# Substitutions in a nanobody against a bacterial response regulator

Target, a bacterial response regulator (possibly a single domain): MTEPIKILIVDDEEDFCFFVHKNLTNTGKFEVYVATNGKYGLELAQTKKPDMILLDLIMPDMSGDEVAQALKNNSETENIPITFLTALVTREDSSDGVMKKIGEKYFIAKPVRTLELVGAIVERLEGC

Starting nanobody, numbered sequentially like the target: QVQLVESGGGLVQAGGSLRLSCAASGRTLSKYNMGWFRQAPGKEREFVAVVLGLAGLTDYAHSVKGRFTISRDNAKNTVYLQMNSLKPEDTAVYYCAVARYSPYGTRADYWGQGTQVTVSS

A model of the two together, with the target as the first chain:
Amino acid sequence: MTEPIKILIVDDEEDFCFFVHKNLTNTGKFEVYVATNGKYGLELAQTKKPDMILLDLIMPDMSGDEVAQALKNNSETENIPITFLTALVTREDSSDGVMKKIGEKYFIAKPVRTLELVGAIVERLEGC
Amino acid sequence: QVQLVESGGGLVQAGGSLRLSCAASGRTLSKYNMGWFRQAPGKEREFVAVVLGLAGLTDYAHSVKGRFTISRDNAKNTVYLQMNSLKPEDTAVYYCAVARYSPYGTRADYWGQGTQVTVSS
């Protein structure tokens, strides 16, 4: 068995964070860290060195865009892949909730089913 | 080129069982998601079951949970669907599908030709 994939989720919706943490952990393939605000998200990105960050765009205090900018401005976190998880993008009817690339950014629409999220994580990591 | 060949379909009485097989050739598919879909006459193709390459994670359509079991044998490059407690509503052409990332088939990389399952009352 290879080491688990380390995922940091930064999202102020606690029920959603609990869902992702529980379901990804139960696969046996992920180690999941949760931050419910941007400042703590930045701290965990630096201390835990996750393989990928799932980042909500709309959060109080510090938006996902501000978190993403701060991550890119820090040499210890600038290379961590970011995928935005947000209600601001829509699913296409022909999509399983698979990740969309818009410009240089990657997005997954909320809501997302667990196996759709797993597929998107694998796709994002293989694309790096 | 990957080729998928389904087998195991046929006619069965309600309450009976069938086991479908889908053998893949052309490449090793151990990291791919493998799934089963079905299409009844006059209806759209629908998801039945999937087993992911990652850790063998599975999911099922609500209508088949508890009755159908998906499994895979990576050494034989084959996915199976054990269908128990069959109902007339299960009558359809069953298709095997393979996808690298998507679990529910709208972006499948490869499809089989299908095998007919007919459940008589």
């Amino acid at each position: 068995m290879t080491e688990p994939i380390k995922i940091l989720i930064v999202d102020d919706e606690e029920d959603f964070c609990f869902f992702v943490h529980k379901n990804l952990t139960n696969t046996g393939k992920f180690e999941v860290y949760v931050a419910t605000n941007g400042k703590y998200g930045l701290e965990l990105a630096q201390t835990k060195k996750p393989d990928m960050i799932l980042l909500d765009l709309i959060m109080p205090d510090m938006s996902g865009d501000e978190v993403a900018q701060a991550l890119k401005n820090n040499s210890e976190t600038e290379n961590i892949p970011i995928t935005f998880l947000t209600a601001l993008v829509t699913r296409e009817d022909s999509s399983d909730g698979v990740m969309k690339k818009i410009g240089e950014k990657y997005f997954i629409a909320k809501p997302v089913r667990t196996l759709e999220l797993v597929g998107a994580i694998v796709e994002r990591l293989e694309g790096c | 080129q990957v080729q998928l060949v389904e087998s195991g379909g046929g006619l069965v009485q309600a309450g009976g069982s069938l086991r479908l097989s889908c053998a893949a050739s052309g490449r090793t598919l151990s990291k791919y998601n493998m799934g089963w879909f079905r299409q009844a006459p006059g209806k759209e193709r629908e998801f039945v079951a999937v087993v992911l390459g990652l850790a063998g994670l599975t999911d099922y359509a609500h209508s088949v949970k508890g009755r159908f079991t998906i499994s895979r044998d990576n050494a034989k490059n084959t996915v199976y669907l054990q269908m128990n407690s069959l109902k007339p509503e299960d009558t359809a052409v069953y298709y095997c599908a393979v996808a690298r990332y998507s679990p529910y088939g709208t972006r499948a990389d490869y499809w089989g030709q299908g095998t007919q399952v007919t459940v008589s009352s």

All structures and binding outcomes described here are computational predictions, and none has been measured.

## Step 1

Ala55Gly+Gly105Arg altered two binder loops. Ala55 in CDR2 had rested on target Lys29, and the backbone of Gly105 in CDR3 had hydrogen-bonded to target Asp96. The variant scored far below the starting sequence. No reliable complex was predicted, so neither substitution could be singled out.

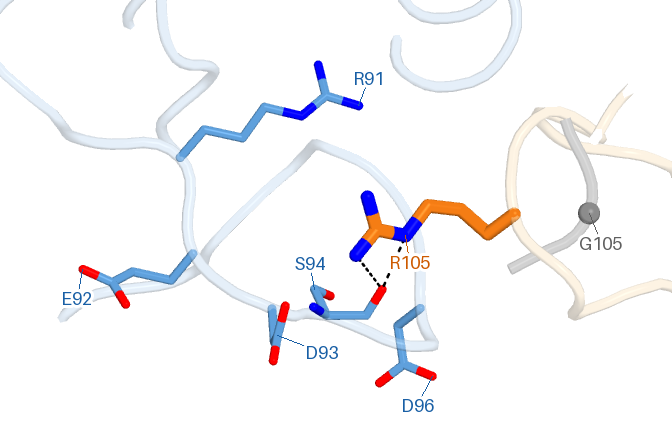
Gly105Arg near target Arg91, Asp93 and Asp96, with the old side chain gray, the new one orange and target residues blue. The close-ups each come from a single predicted structure, whose polar contacts are dashed; the text follows the consensus of the predictions, so the two can differ.

## Step 2

Tyr104His+Thr106Ser changed two CDR3 residues that hydrogen-bonded to target Asp96. Tyr104 also lay against target Arg113 and Glu116, and Thr106 against target Ser94. The pair scored far below the parent sequence, with no dependable pose. The smaller histidine ring may have covered this patch poorly.

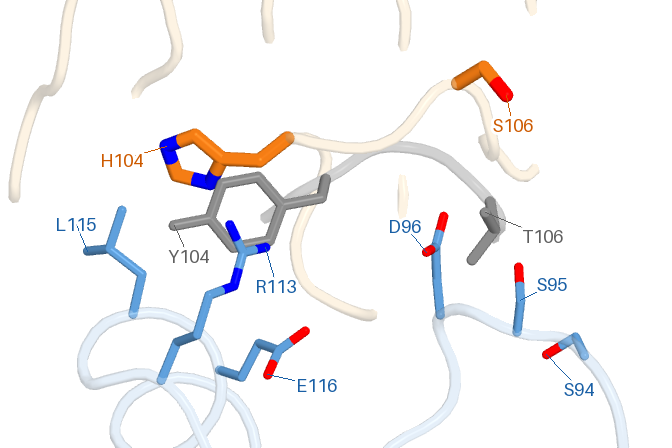
Tyr104His+Thr106Ser near target Ser94, Asp96, Arg113 and Glu116.

## Step 3

Leu54Phe+Ser102Val+Gly105Arg replaced a leucine touching target Lys29 and Phe30, along with two hydrogen-bonding partners of target Asp96. This combination scored above the parent sequence and was carried forward.

The pose shifted. Phe54 additionally reached target Ile5, Val118 and Val122, and Val102 met target Glu116. Arg105 formed a salt bridge with target Asp93, although it lay against the like-charged target Arg91. Binder Tyr101 left target Val122, Glu123 and Glu126 for Asp96 and Gly97. Fuller hydrophobic packing and the new ion pair plausibly helped, but their contributions were not separated.

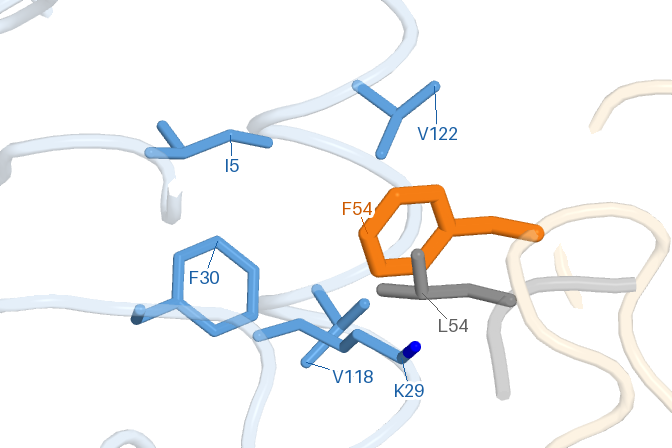
Leu54Phe among target Ile5, Lys29, Phe30, Val118 and Val122.

## Step 4

Gly53Ala+Tyr101Phe modified a CDR2 glycine without stable target contacts and the tyrosine now lying on target Asp96 and Gly97. The result scored below the parent sequence. Phe101 kept both contacts and Ala53 made none, leaving the decline unexplained by contacts. Alanine may have restricted the loop's backbone.

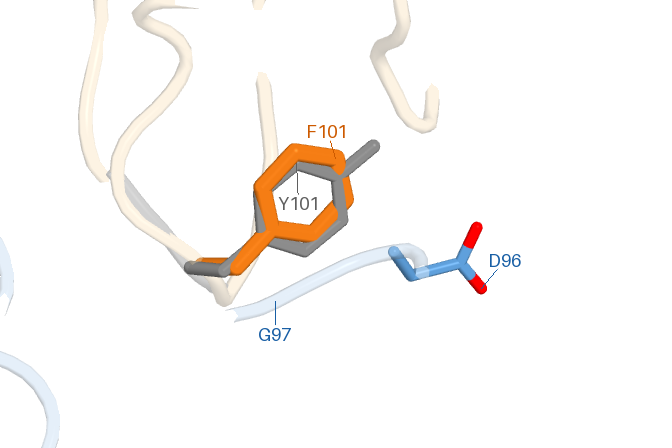
Tyr101Phe beside target Asp96 and Gly97.

## Step 5

In Leu57Phe+Tyr101Met, the outgoing CDR2 leucine had touched target Thr27 and Leu115, and the tyrosine had covered target Asp96 and Gly97. Scoring far below the parent sequence, the variant lacked a credible pose. Crowding at 57 or loss of the flat ring at 101 could have been responsible.

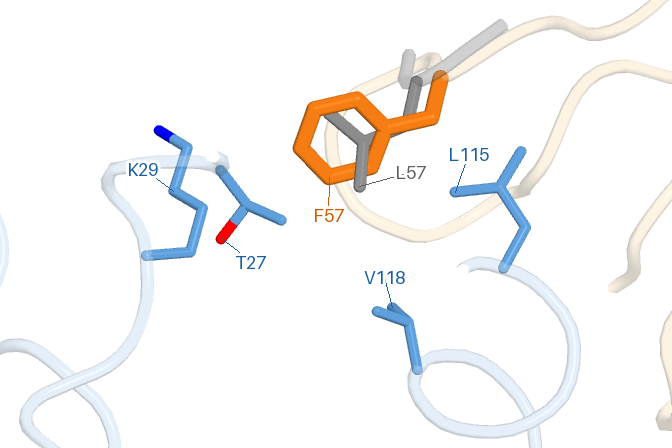
Leu57Phe near target Thr27, Leu115 and Val118.

## Step 6

Leu57Gly+Arg107Ser shortened the same leucine and a CDR3 arginine that formed a salt bridge with target Asp96 and a hydrogen bond to the target Ser94 backbone. It scored far below the parent sequence and could not be placed reliably. Glycine offers no side-chain packing and serine no charge, so both loops probably lost support.

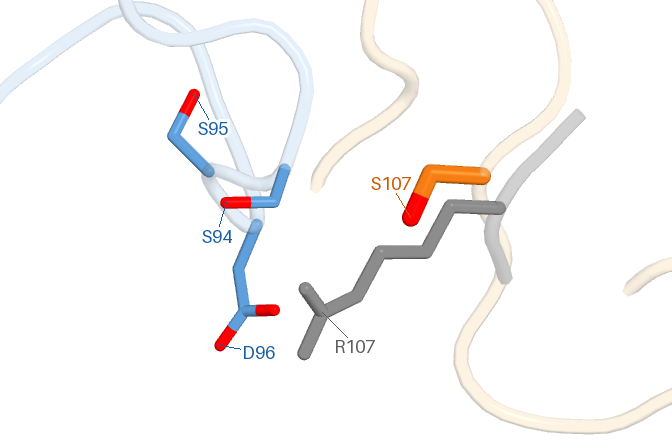
Arg107Ser laid onto the parent pose, near target Ser94 and Asp96.

## Step 7

Phe54Tyr+Arg105Gln+Arg107Tyr added a hydroxyl to the ring against target Ile5, Phe30 and Val122, and replaced the arginines paired with target Asp93 and Asp96. The triple variant scored far below the parent sequence. Its pose was uncertain, but removing positive charge opposite an acidic loop was a plausible cause.

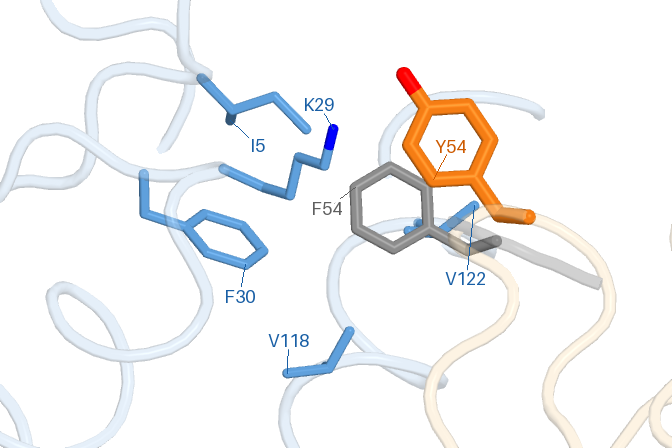
Phe54Tyr laid onto the parent pose, near target Ile5, Phe30 and Val122.

## Step 8

Phe54Tyr+Tyr104Ile combined the same hydroxyl addition with replacement of the tyrosine lying across target Arg113, Leu115 and Glu116. This pairing also scored far below the parent sequence, without a trustworthy complex. A hydroxyl may be costly to bury in the largely nonpolar site at 54, and branched isoleucine may substitute poorly for a broad ring.

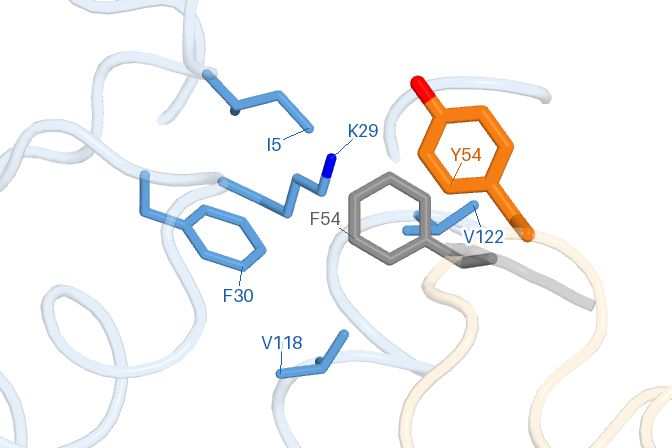
Phe54Tyr laid onto the parent pose, among target Ile5, Lys29, Phe30, Val118 and Val122.

## Step 9

Leu52Phe+Val102Tyr enlarged the CDR2 residue touching target Leu115 and Val118 and the CDR3 residue touching target Glu116. The design scored far below the parent sequence, and no convincing arrangement emerged. There may have been too little room for rings against this target helix.

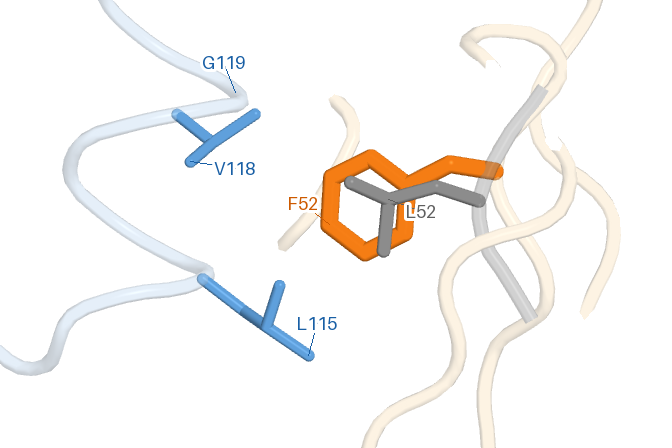
Leu52Phe near target Leu115, Val118 and Gly119.

## Step 10

Tyr101Gln+Tyr104Ile exchanged the rings covering target Asp96 and Gly97 and target Arg113, Leu115 and Glu116, respectively. The variant scored far below the parent sequence. Its placement was unresolved, consistent with CDR3 depending on at least one of these aromatic surfaces.

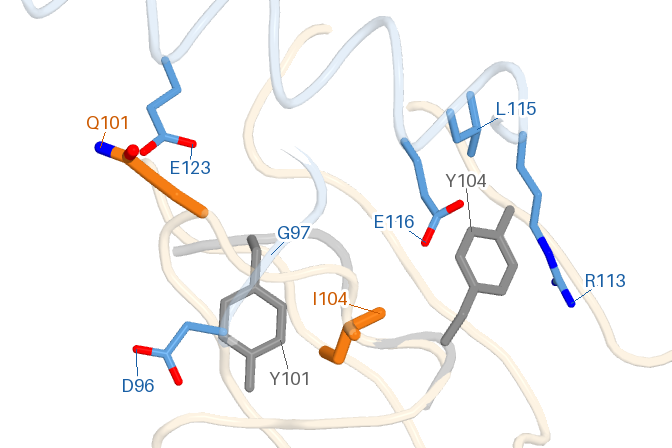
Tyr101Gln+Tyr104Ile laid onto the parent pose, near target Asp96, Gly97, Arg113 and Glu116.

## Step 11

Thr58Trp+Arg107Gln affected a CDR2 threonine that only grazed target Leu115 and the arginine paired with target Asp96. Together they scored far below the parent sequence and gave no reliable pose. Glutamine can donate hydrogen bonds but cannot form a salt bridge, although the bulky tryptophan might equally have interfered.

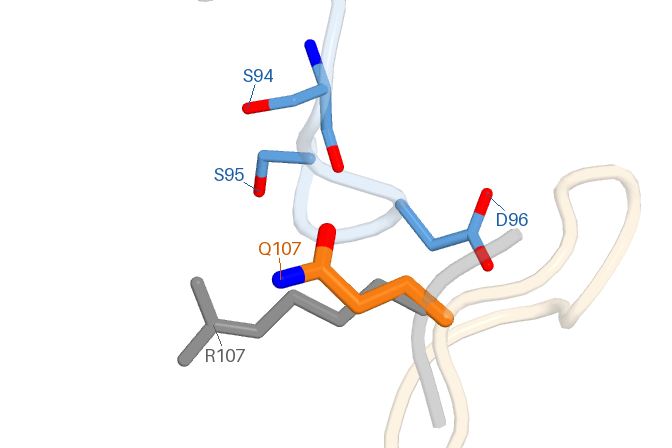
Arg107Gln near target Ser94, Ser95 and Asp96.

## Step 12

Asp59Ser+Tyr104Lys replaced a CDR2 aspartate in marginal contact with target Leu115 and the tyrosine spanning target Arg113, Leu115 and Glu116. This sequence scored far below its parent, with no well-defined complex. Like histidine and isoleucine before it, lysine may have failed to reproduce the tyrosine's packing.

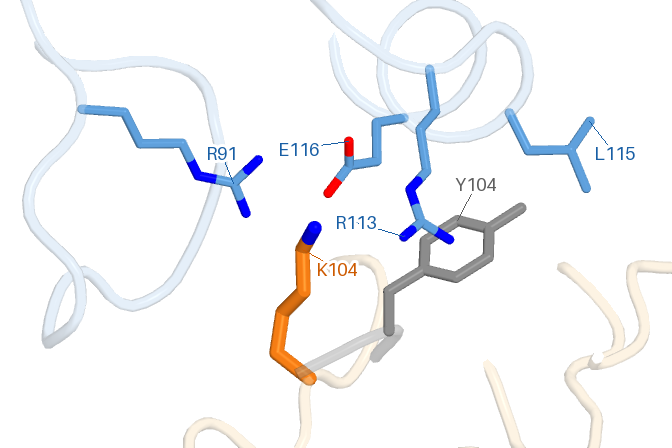
Tyr104Lys laid onto the parent pose, near target Arg113, Leu115 and Glu116.

## Step 13

Tyr101Lys+Arg105Val changed the ring on target Asp96 and Gly97 and the arginine paired with target Asp93. The variant scored far below the parent sequence and could not be positioned with confidence. Placing lysine near the acidic loop apparently did not compensate for losing the ring and the arginine.

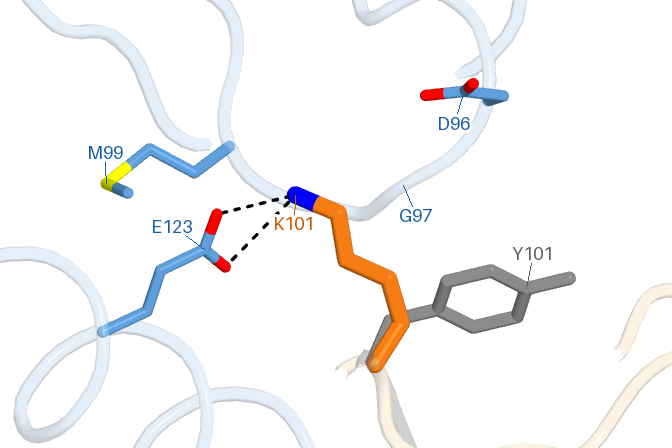
Tyr101Lys near target Asp96, Gly97, Met99 and Glu123.

## Step 14

Tyr101Phe+Thr106Ser removed the hydroxyl from the ring on target Asp96 and Gly97 and trimmed a threonine that no longer contacted the target consistently. The pair scored above the parent sequence and replaced it.

Phe101 retained the tyrosine's contacts, Ser106 made no stable ones, and binder Arg105 gained a hydrogen bond to the target Asp93 backbone. A subtle adjustment of CDR3 may explain the gain. The hydroxyl appeared dispensable, which cast suspicion on Gly53Ala in step 4.

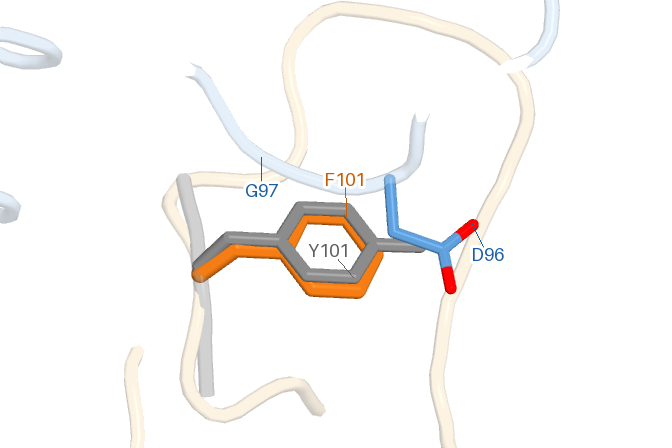
Tyr101Phe next to target Asp96 and Gly97.

## Step 15

Leu29Phe+Ala55Gly altered a CDR1 leucine without persistent target contacts and the alanine resting on target Lys29. Scoring above the parent sequence, this variant was carried forward.

Binder Phe29 made no lasting target contact, and Gly55 only brushed target Lys29, so contacts did not account for the improvement. Better packing within the nanobody or greater backbone freedom beside Phe54 were possible reasons. Both substitutions from step 1 had now been accepted in other combinations, suggesting that their effects depended on context.

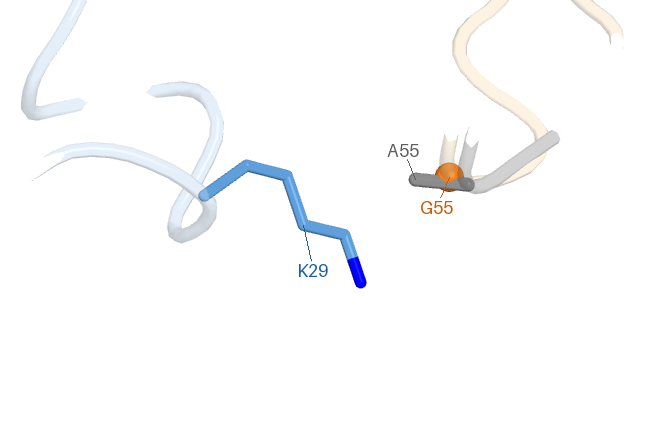
Ala55Gly beside target Lys29.

## Step 16

Phe54Leu+Gly55Leu+Arg107Asp changed the ring in the target's hydrophobic patch, the glycine skimming target Lys29 and the arginine paired with target Asp96. It scored far below the parent sequence, with no credible pose. Aspartate at 107 would be expected to repel target Asp96, and leucine at 54 had previously covered less of the patch.

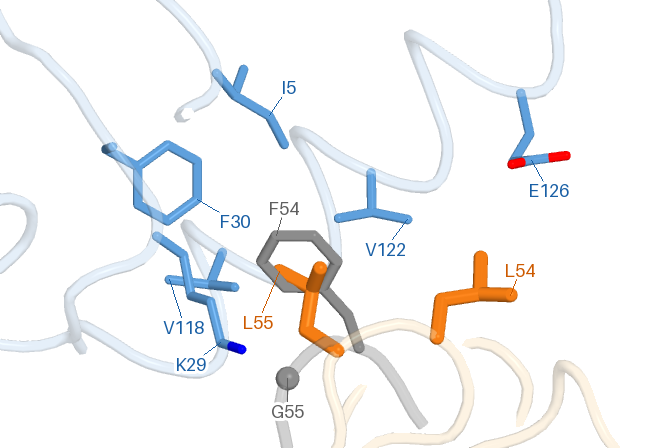
Phe54Leu+Gly55Leu near target Ile5, Lys29, Phe30 and Val122.

## Step 17

Gly55Ala+Gly56Asp+Phe101Tyr reverted the residues beside target Lys29 and target Asp96 and Gly97, and replaced a CDR2 glycine with no regular target contact. The variant scored far below the parent sequence.

Ala55 again rested on target Lys29, Tyr101 kept the ring's contacts, and Asp56 made no stable ones. These contacts did not explain the drop. Because earlier parents had tolerated Ala55 and Tyr101, losing glycine at 56 may have strained the loop.

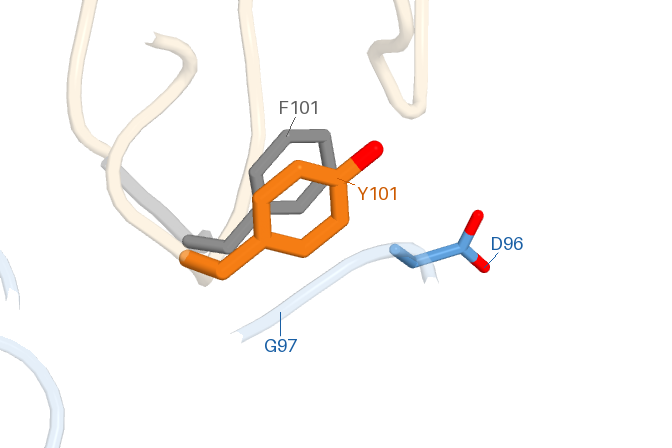
Phe101Tyr beside target Asp96 and Gly97.

## Final design and target preferences

The best design came from step 15 and scored far above the starting sequence, with a confidently predicted interface. It carried Leu29Phe+Leu54Phe+Ala55Gly+Tyr101Phe+Ser102Val+Gly105Arg+Thr106Ser.

Final sequence: QVQLVESGGGLVQAGGSLRLSCAASGRTFSKYNMGWFRQAPGKEREFVAVVLGFGGLTDYAHSVKGRFTISRDNAKNTVYLQMNSLKPEDTAVYYCAVARFVPYRSRADYWGQGTQVTVSS

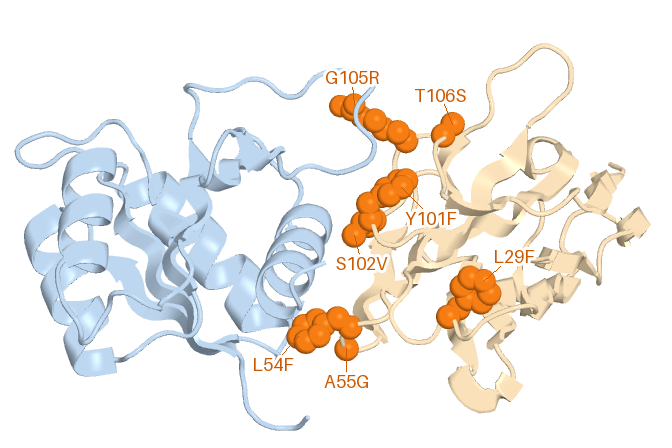
The final complex, with the target pale blue, the binder pale orange and side chains that differ from the start as orange spheres.

The predictions favored a nonpolar CDR2, with Phe54 against target Ile5, Lys29, Phe30, Val118 and Val122, flanked by Leu52 and Leu57 on target Leu115. In CDR3 they favored an aromatic ring at 101 over target Asp96 and Gly97, a compact Val102 on target Glu116, and Tyr104 across target Arg113, Leu115 and Glu116.

Arginines suited the acidic surroundings: binder Arg100 paired with target Glu126, Arg107 paired with target Asp96, and Arg105 finally hydrogen-bonded to the target Glu92 backbone. Like charges remained close between binder Arg105 and target Arg91, and between binder Asp109 and target Asp96.

Because substitutions always came in groups, individual preferences remained inferences. The predictions argued against tyrosine at 54, rings at 52, 57 or 102, replacing Tyr104, losing the ring at 101, removing the positive charge at 105 or 107, and adding side chains at Gly53 or Gly56.